# Learning an Acyl-CoA Thioesterase Surface, One Change at a Time

The target is a bacterial acyl-CoA thioesterase, a member of an enzyme family that splits acyl-CoA into a free acid and coenzyme A. The sequence may be one domain of it.

Target sequence: MTAELRVTRKGWPVLLQTRVRYAEIDSMAFAYYGHAAAWFEMARTERIRQLGISYADIENQHGLWLPVLELQVKYHLPARYDDLLGLAARIRCEGSRVLRISYQVQRDDEVLYTGQTVHCFLDAASQRPACIPDWFRERLEAHPD

The site combines an exposed strand, L69 to Y75, with a helix carrying A36, A37, A38 and E41. Loops around it supply Y33, G34, W65, P67, L122 and Q127 to P129. Greasy and aromatic patches therefore sit beside charges such as E41, E70, K74 and R128.

The binder is a 69-residue miniprotein. Its strand 1 runs alongside the target strand, while its helix 3 lies over the target helix and nearby loops.

Starting binder: GETIAEKAKKALKKTVKKQKKKAKKGEKVRTLTLRFPGVDSGEKITKEDVRFMRRIPHEATREANKILQ

Here is the predicted structure of the unmutated complex.
């Protein structure tokens, strides 16, 4: 039996599902808010993998880094131990330099976290910001979401 | 000159302090925003800066979690 990936409440494909594990719970009393950035990273990484590349490929084969320049998290409902979370992300180019990535994390049909990260590419050799590579744009266009 | 890592640490401390102030006023803290100033200024960005920039978003959400308790 194949587990069926769901769409989010806004109709975004769920990229992966993950269980909230005990090691991810640092609070003694309540719902766990503290891993939103990690869940966003998991969704972002999986979305990039859908383009046929990995962060490791970007770094090792293209000499580019893709750090987070901005993080925004909206907390709607807390995650709890053993929740099964659906993770989603969409990547948009803003002009020639900026990637804006939007996220949704949900449990069943309940949205727990939404947010965004902003990125630019950094050329590892020059140590300076770079434009979005044409090959990256082309991969995004070939794999719409 | 102040490094991007030092700027990022300051930005995190300001964000945490702001969220704590809202919580003391009884406001629900529902949004966390963190920006790393200076990256778009053309400064060289070291590998250590990038490693730090990759870590700090995780630290920020953990700190926000403590406030939301």
């Amino acid at each position: 039996m194949t587990a069926e990936l769901r769409v989010t409440r806004k109709g975004w494909p769920v990229l992966l599902q993950t269980r909230v594990r005990y090691a991810e719970i640092d609070s003694m009393a309540f719902a766990y808010y503290g891993h939103a950035a990690a869940w966003f990273e998991m969704a972002r990484t999986e979305r990039i993998r859908q383009l046929g590349i990995s962060y490791a490929d970007i770094e090792n084969q293209h000499g580019l880094w893709l750090p987070v320049l901005e993080l925004q998290v909206k907390y709607h409902l807390p995650a709890r131990y053993d929740d099964l979370l659906g993770l989603a992300a969409r990547i948009r180019c803003e002009g020639s330099r900026v990637l804006r990535i939007s996220y949704q994390v949900q449990r069943d049909d309940e949205v727990l976290y939404t947010g965004q990260t902003v990125h630019c590419f950094l050329d590892a050799a020059s140590q300076r910001p770079a434009c979005i590579p044409d090959w990256f744009r082309e991969r995004l266009e070939a794999h719409p979401d | 000159g102040e490094t991007i890592a030092e700027k990022a640490k300051k930005a995190l401390k300001k964000t945490v302090k702001k969220q704590k102030k809202k919580a003391k006023k009884g406001e629900k803290v529902r949004t966390l925003t963190l920006r790393f100033p200076g990256v778009d200024s053309g400064e060289k960005i070291t590998k250590e800066d990038v490693r730090f920039m990759r870590r700090i978003p995780h630290e920020a959400t953990r700190e926000a979690n403590k406030i939301l308790q």

Every structure and outcome here is computed; a model's score for the interface, not a laboratory test, judges each change. Whether any of these designs really binds is unknown.

## 1. R62I

Q: Binder residue R62 sits on helix 3, near the edge of the site. What happens when this charged side chain becomes a greasy one, R62I?

A: The change is predicted to be tolerated, ranking about level with the starting design, which stays the parent. R62 only grazes target D26. I62 gains a backbone-to-backbone hydrogen bond with G34, and neighboring N65 now also touches Y32. Probably the arginine has little to lose here because its contact is so slight.

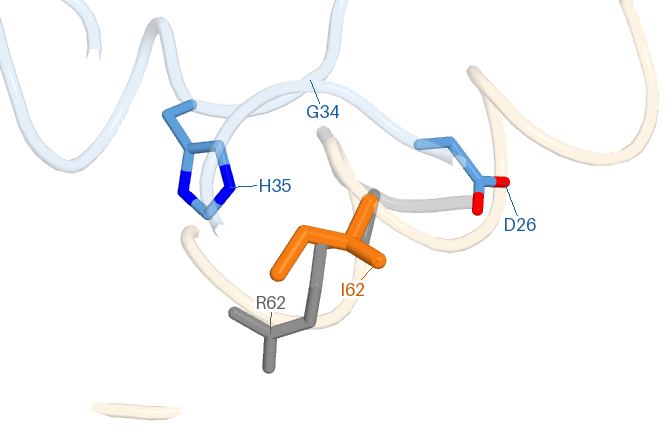
Close-up of R62I with target residues D26, G34 and H35; the old side chain is gray, the new one orange and the target's residues blue. In every panel, a dashed line is a polar contact in that particular model; the description keeps to bonds found in a majority of the models.

## 2. L32E, R35E, K44Y

Q: Three binder positions change together: L32E on strand 1, and R35E and K44Y in loops. Does the parent keep its lead?

A: It does, by a wide margin: the variant is predicted to be severely damaging. In the parent, L32 shares a backbone hydrogen bond with V73, R35 forms a salt bridge with E70, and K44 lies against Q127. The model finds no trustworthy placement for the variant, so its new contacts cannot be read. One likely problem is E35, which would bring a negative charge toward the negative E70, but the three changes cannot be separated.

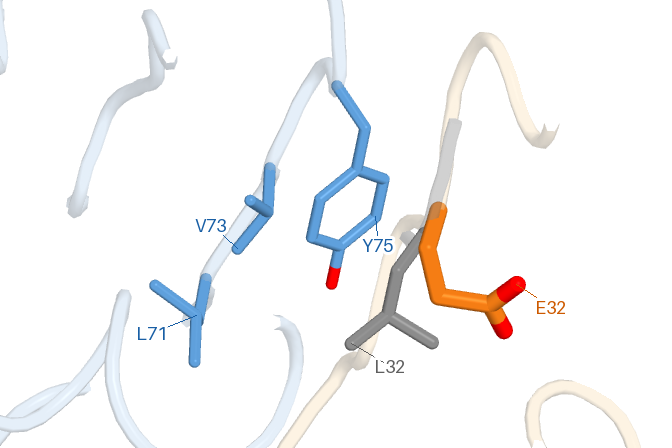
Close-up of L32E with target residues L71, V73 and Y75.

## 3. K47T

Q: K47 is on the binder's helix 3, facing a target loop. Can a short, uncharged side chain replace the lysine, as in K47T?

A: By the score, the two are about equal, and the parent stays as it was. K47 rests against the aromatic W65, and so does T47. The shared contact suggests that this spot needs neither the length nor the charge of lysine.

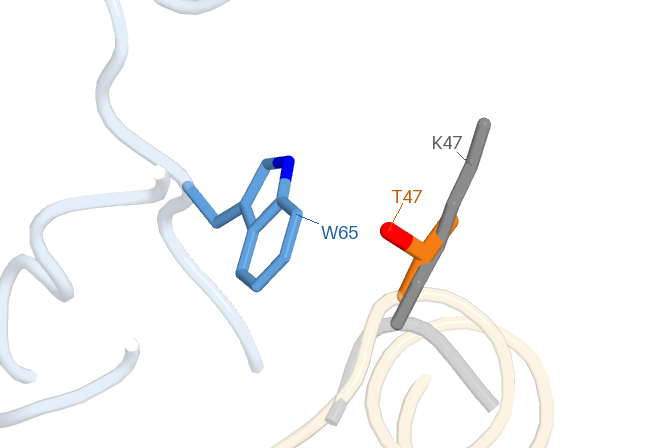
Close-up of K47T with target residue W65.

## 4. R30M, D40E, N65H

Q: This variant combines R30M on strand 1, D40E on helix 2 and N65H on helix 3. Is the trio superior or inferior to the parent?

A: It is superior by the score and becomes the new parent. R30 offers only a backbone hydrogen bond to Y75. M30 bonds through its backbone to V73 instead, and its side chain covers L71, V73 and Y75. H65 keeps a side-chain hydrogen bond to the backbone of Y33 and reaches D26 and Y32 as well as Y33 and G34. Residue 40 has no lasting contact before or after. Greasy M30 plausibly suits its greasy neighbors better than arginine does, though the gain belongs to the trio as a whole.

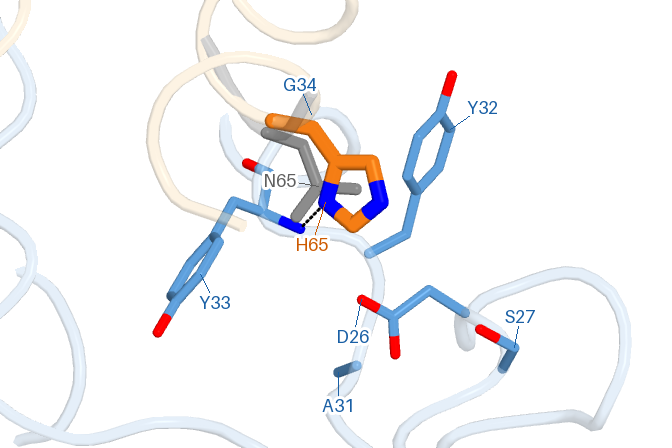
Close-up of N65H with target residues D26, S27, A31, Y32, Y33 and G34.

## 5. M30N, E43W, R62E

Q: From the new parent, three changes arrive together: M30N on strand 1, E43W in a loop and R62E on helix 3. How does the variant compare?

A: It underperforms in silico, so the parent stays. M30 loses its cover over L71, V73 and Y75, and N30 keeps only a backbone hydrogen bond, now to Y75. Residue 43 skims Q127, R128 and P129 either way, and residue 62 has only slight contact in both versions. Small, polar asparagine is probably a poor stand-in for methionine on this greasy stretch, but the shared result does not prove it.

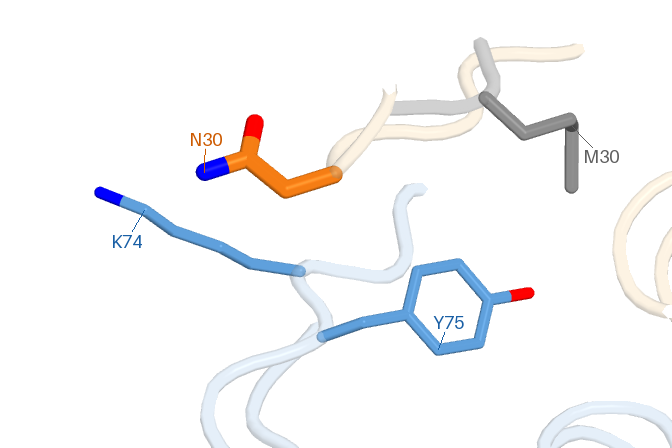
Close-up of M30N with target residues K74 and Y75, the old binder laid onto the new pose.

## 6. R35Q, R62Y, H65F

Q: R35Q removes a charge from a loop, while R62Y and H65F add aromatic rings to helix 3. Do the new rings make up for the lost charge?

A: Not by the score: the variant is inferior, and the parent is kept. R35 has a backbone hydrogen bond with L69 and a salt bridge with E70, whereas Q35 merely brushes both residues. Y62 gains a contact with Y33. F65 still covers Y32 and Y33 but loses D26, G34 and the hydrogen bond to the backbone of Y33. Losing the charge pair with E70 may account for part of the drop; no single change can be blamed.

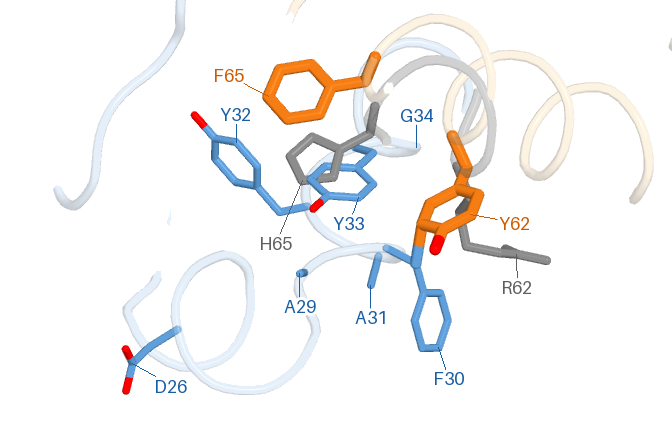
Close-up of H65F and R62Y with target residues D26, A29, F30, A31, Y32, Y33 and G34.

## 7. R62P

Q: Position 62 changes alone this time, with proline placed within helix 3: R62P. Is the site as forgiving as it was of isoleucine?

A: No, the change is predicted to be highly damaging, and the parent stands. R62 makes only faint contact with Y32 and G34, so lost side-chain contact is a poor explanation. The model no longer places the binder with any certainty. Proline fits badly inside a helix, so the likelier harm is to helix 3 itself.

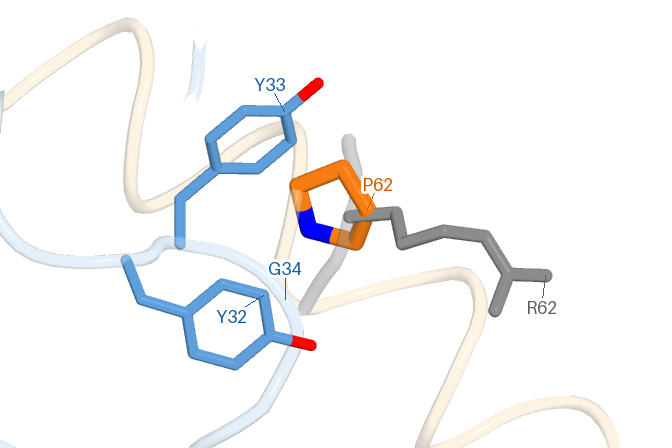
Close-up of R62P with target residues Y32, Y33 and G34.

## 8. M30A

Q: What is the long side chain at strand position 30 worth? M30A trims it, with nothing else altered.

A: The variant is expected to be a weaker binder than the parent, which remains in place. A30 still touches Y75 and bonds to it through the backbone, but M30's contacts with L71 and V73 are gone. H65 also loses D26. Alanine is greasy but small, so size as well as greasiness seems to matter here.

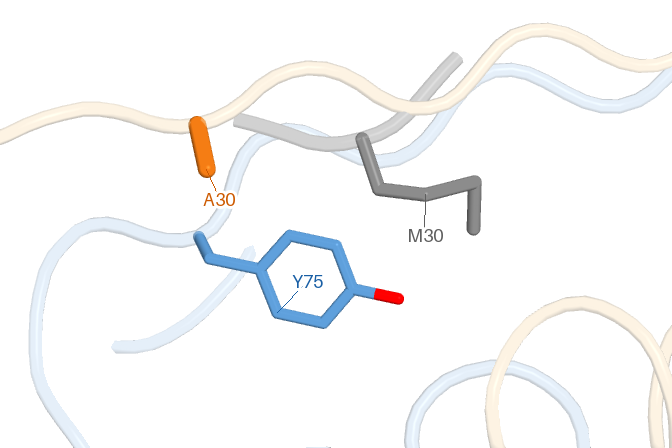
Close-up of M30A with target residue Y75, the old binder laid onto the new pose.

## 9. L32F, V50A, H65Y

Q: L32F enlarges a strand residue, while V50A shrinks one helix 3 residue and H65Y gives another a phenol ring. Where does the balance fall?

A: The parent outperforms this variant in silico and is retained. The backbone partner of residue 32 moves from L71 to V73. A50 still meets W65, though with a smaller side chain. Y65 holds on to Y33 and G34 but loses D26, Y32 and the hydrogen bond to the backbone of Y33. Less favorable polar contact at position 65 may contribute, but the three effects are not isolated.

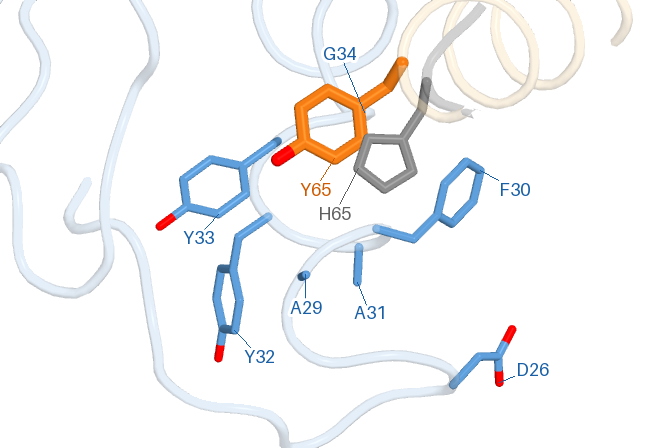
Close-up of H65Y with target residues D26, A29, F30, A31, Y32, Y33 and G34.

## 10. M30A, H58T, T61S

Q: M30A returns, joined by two reductions on helix 3, H58T and T61S. Is the result any different from M30A alone?

A: It is worse still: the variant is predicted to be badly damaging, and the parent stays. H58 lies over A37 and A38 and hydrogen-bonds to E41, while T58 has no lasting contact. S61 keeps the side-chain hydrogen bond to the backbone of G34 but gives up the contact with A37. Since M30A alone costs less against this same parent, the helix changes probably add to the loss, in shares that remain unknown.

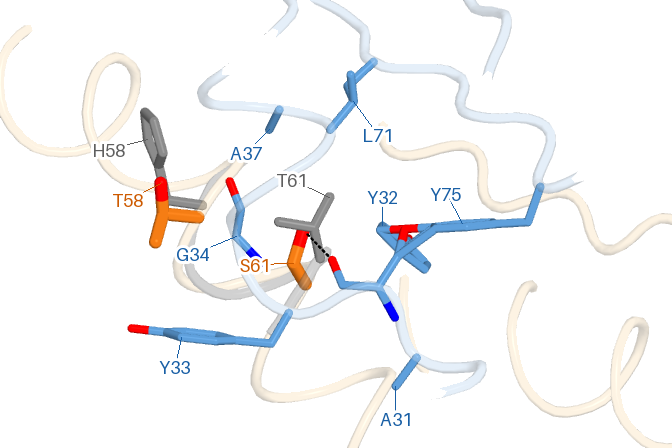
Close-up of T61S and H58T with target residues A31, Y32, Y33, G34, A37, L71 and Y75.

## 11. K28L

Q: K28 lies in the loop just before strand 1. Does K28L, which swaps charge for grease, suit the aromatic Y75 nearby?

A: The change is inferior by the score, so the parent is unchanged. K28 covers Y75 and shares a backbone hydrogen bond with it; L28 scarcely meets it, although A64 gains a contact there. The lost contacts fit the weaker prediction, but they do not show why leucine disturbs the backbone pairing.

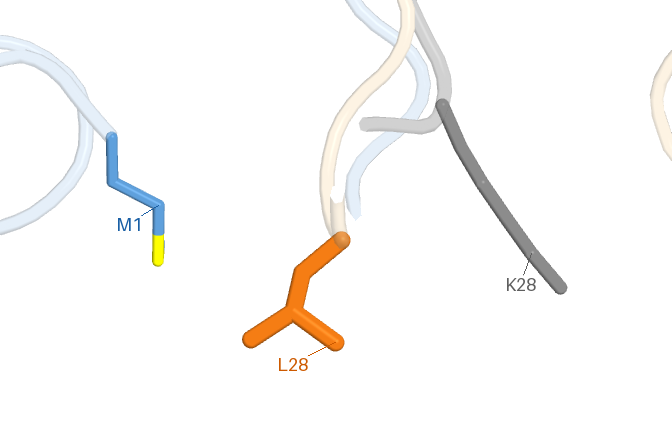
Close-up of K28L with target residue M1, the old binder laid onto the new pose.

## 12. I45E

Q: I45 is a greasy loop residue. What follows from giving it a negative charge, I45E?

A: The variant is expected to be a weaker binder, and the parent holds. The backbone hydrogen bond with Q127 survives, but the contact between I45 and L122 disappears. K44 picks up S126. A charged glutamate is probably a poor partner for greasy L122, even with the backbone link intact.

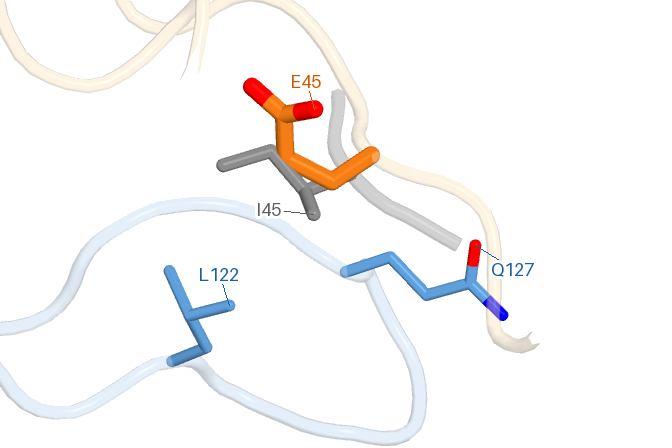
Close-up of I45E with target residues L122 and Q127.

## 13. V39I

Q: V39I adds a single carbon to a greasy side chain on the binder's helix 2. Can so small a change matter?

A: It is predicted to be highly advantageous, far ahead of the parent, and is carried forward as the new one. V39 rests on L69, while I39 makes only light contact with L69 and P129. The larger greasy side chain suits the setting in principle, but these contacts do not explain so large a gain.

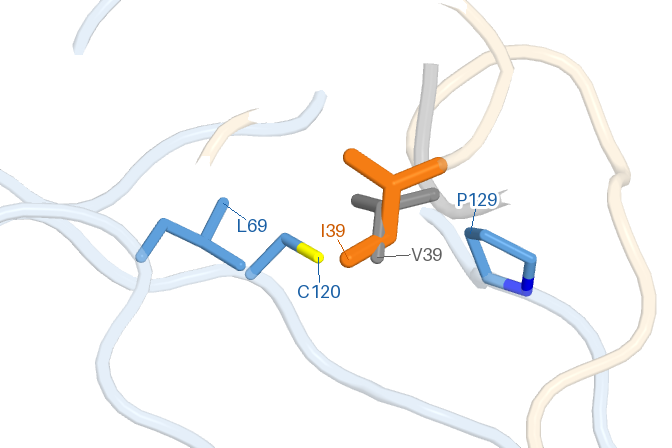
Close-up of V39I with target residues L69, C120 and P129.

## 14. M30K

Q: With I39 in place, strand position 30 changes alone to a long, charged residue: M30K. Is length enough?

A: Apparently not, as the variant falls far below the parent in silico and is set aside. K30 loses the contacts with L71 and Y75, and its backbone bonds to Y75 rather than V73. Further along the strand, L32 now pairs with V73 and L34 with L71, while K28 loses its bonds to Y33 and Y75. Lysine's charge probably suits this greasy stretch less well than methionine.

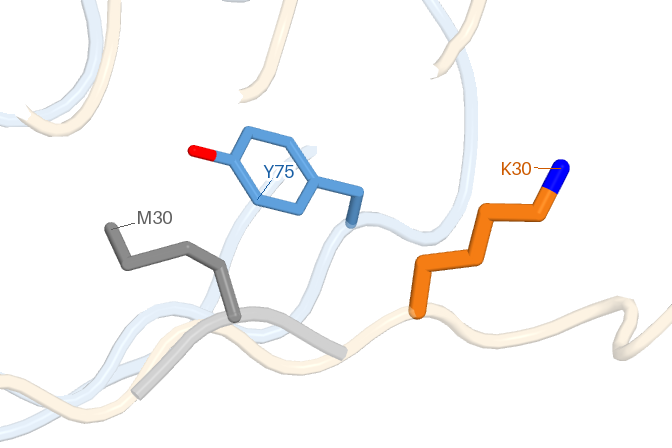
Close-up of M30K with target residue Y75, the old binder laid onto the new pose.

## 15. P57V

Q: P57 is a proline within the binder's helix 3. What does P57V do?

A: It is predicted to be advantageous and becomes the new parent. Both residues lie against V68, so the direct contact is kept. R54 gains a salt bridge with E41, while contacts from K28 to Y33, T33 to E70 and M53 to P67 are lost. Valine keeps the greasy surface and avoids proline's poor fit within a helix, which may be the source of the gain.

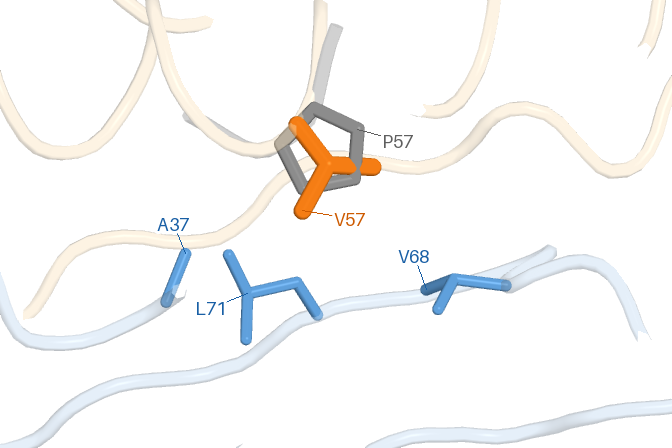
Close-up of P57V with target residues A37, V68 and L71.

## 16. M30I, L32F, L68K

Q: M30I and L32F swap greasy residues for other greasy ones on strand 1, while L68K puts a charge on helix 3. How does the set fare?

A: It is predicted to be severely damaging, and the parent is kept. I30 touches Y75 but not L71 or V73. F32 pairs with V73 instead of L71, and K28 loses Y75. K68 stays on Y33, with a hydrogen bond from its own backbone, but no longer reaches Y75. Swapping greasy leucine for charged lysine beside Y75 may hurt, though the blame cannot be divided.

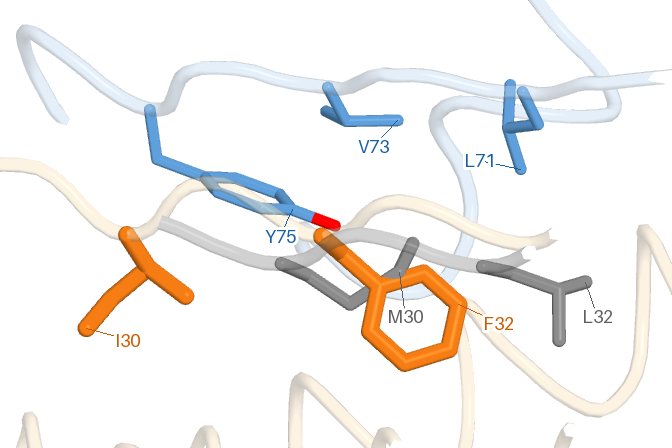
Close-up of M30I and L32F with target residues L71, V73 and Y75, the old binder laid onto the new pose.

## 17. M30K

Q: M30K comes up again, now with V57 as well as I39 in the parent. Does the new background rescue it?

A: No, the change still gives an expected weaker binder, though the deficit is plain rather than large. The parent stands. K30 keeps some contact with Y75 but loses L71 and V73, and its backbone again pairs with Y75. K28 loses Y75 and V29 loses K74. The likely reason is the same: a charge replaces a greasy side chain.

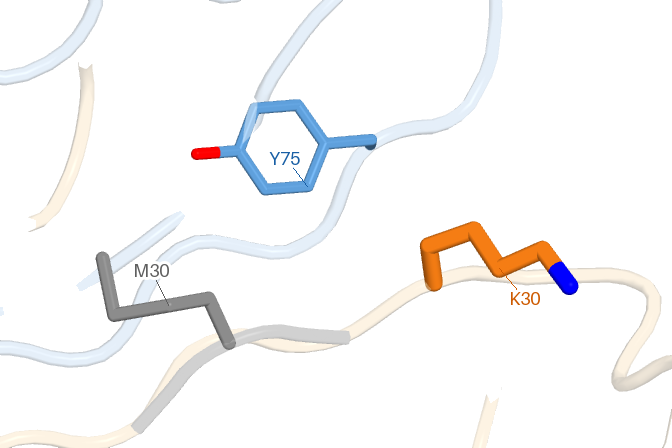
Close-up of M30K with target residue Y75, the old binder laid onto the new pose.

## The best design

The overall best is the parent left standing after the last variant. It differs from the start by R30M, V39I, D40E, P57V and N65H, and is expected to be a far stronger binder.

Final binder: GETIAEKAKKALKKTVKKQKKKAKKGEKVMTLTLRFPGIESGEKITKEDVRFMRRIVHEATREAHKILQ

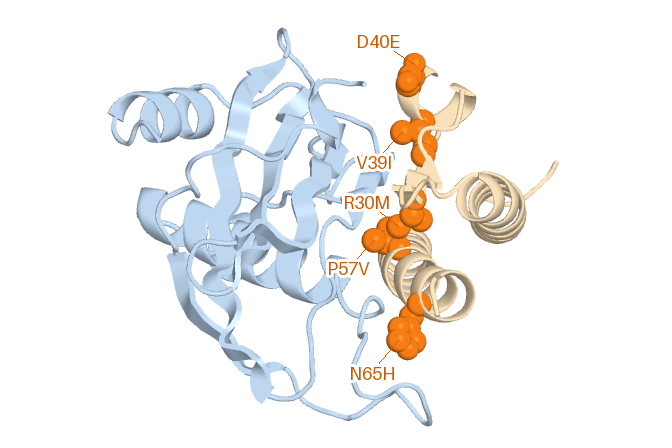
The whole final complex, with the target pale blue, the binder pale orange and the side chains that differ from the start shown as orange spheres.

## What this target wants from a binder

The predictions favor a binder strand paired with L69 to Y75, with a long, greasy side chain at position 30. Methionine there reaches L71 and V73; alanine and lysine each lose ground when tested alone, and asparagine and isoleucine appear only in losing combinations. Lysine is favored over leucine at position 28, beside Y75. At position 35, a positive charge facing E70 looks sensible, though its value is never isolated.

Around the strand, the predictions favor a greasy residue at 45, against L122, and isoleucine over valine at 39, for reasons the contacts leave open. On helix 3, valine is preferred to proline at 57, against V68, and proline is best avoided at 62, where isoleucine is tolerated. Position 47 accepts either lysine or threonine beside W65.

Other lessons are more tentative because the changes came together. Histidine at 58, near E41, and threonine at 61, near G34 and A37, look worth keeping. So does histidine at 65, whose side chain bonds to the backbone of Y33, and leucine at 68, between Y33 and Y75. Above all, the predictions warn against putting charge where the target is greasy, and against shortening the side chain that covers L71 and V73.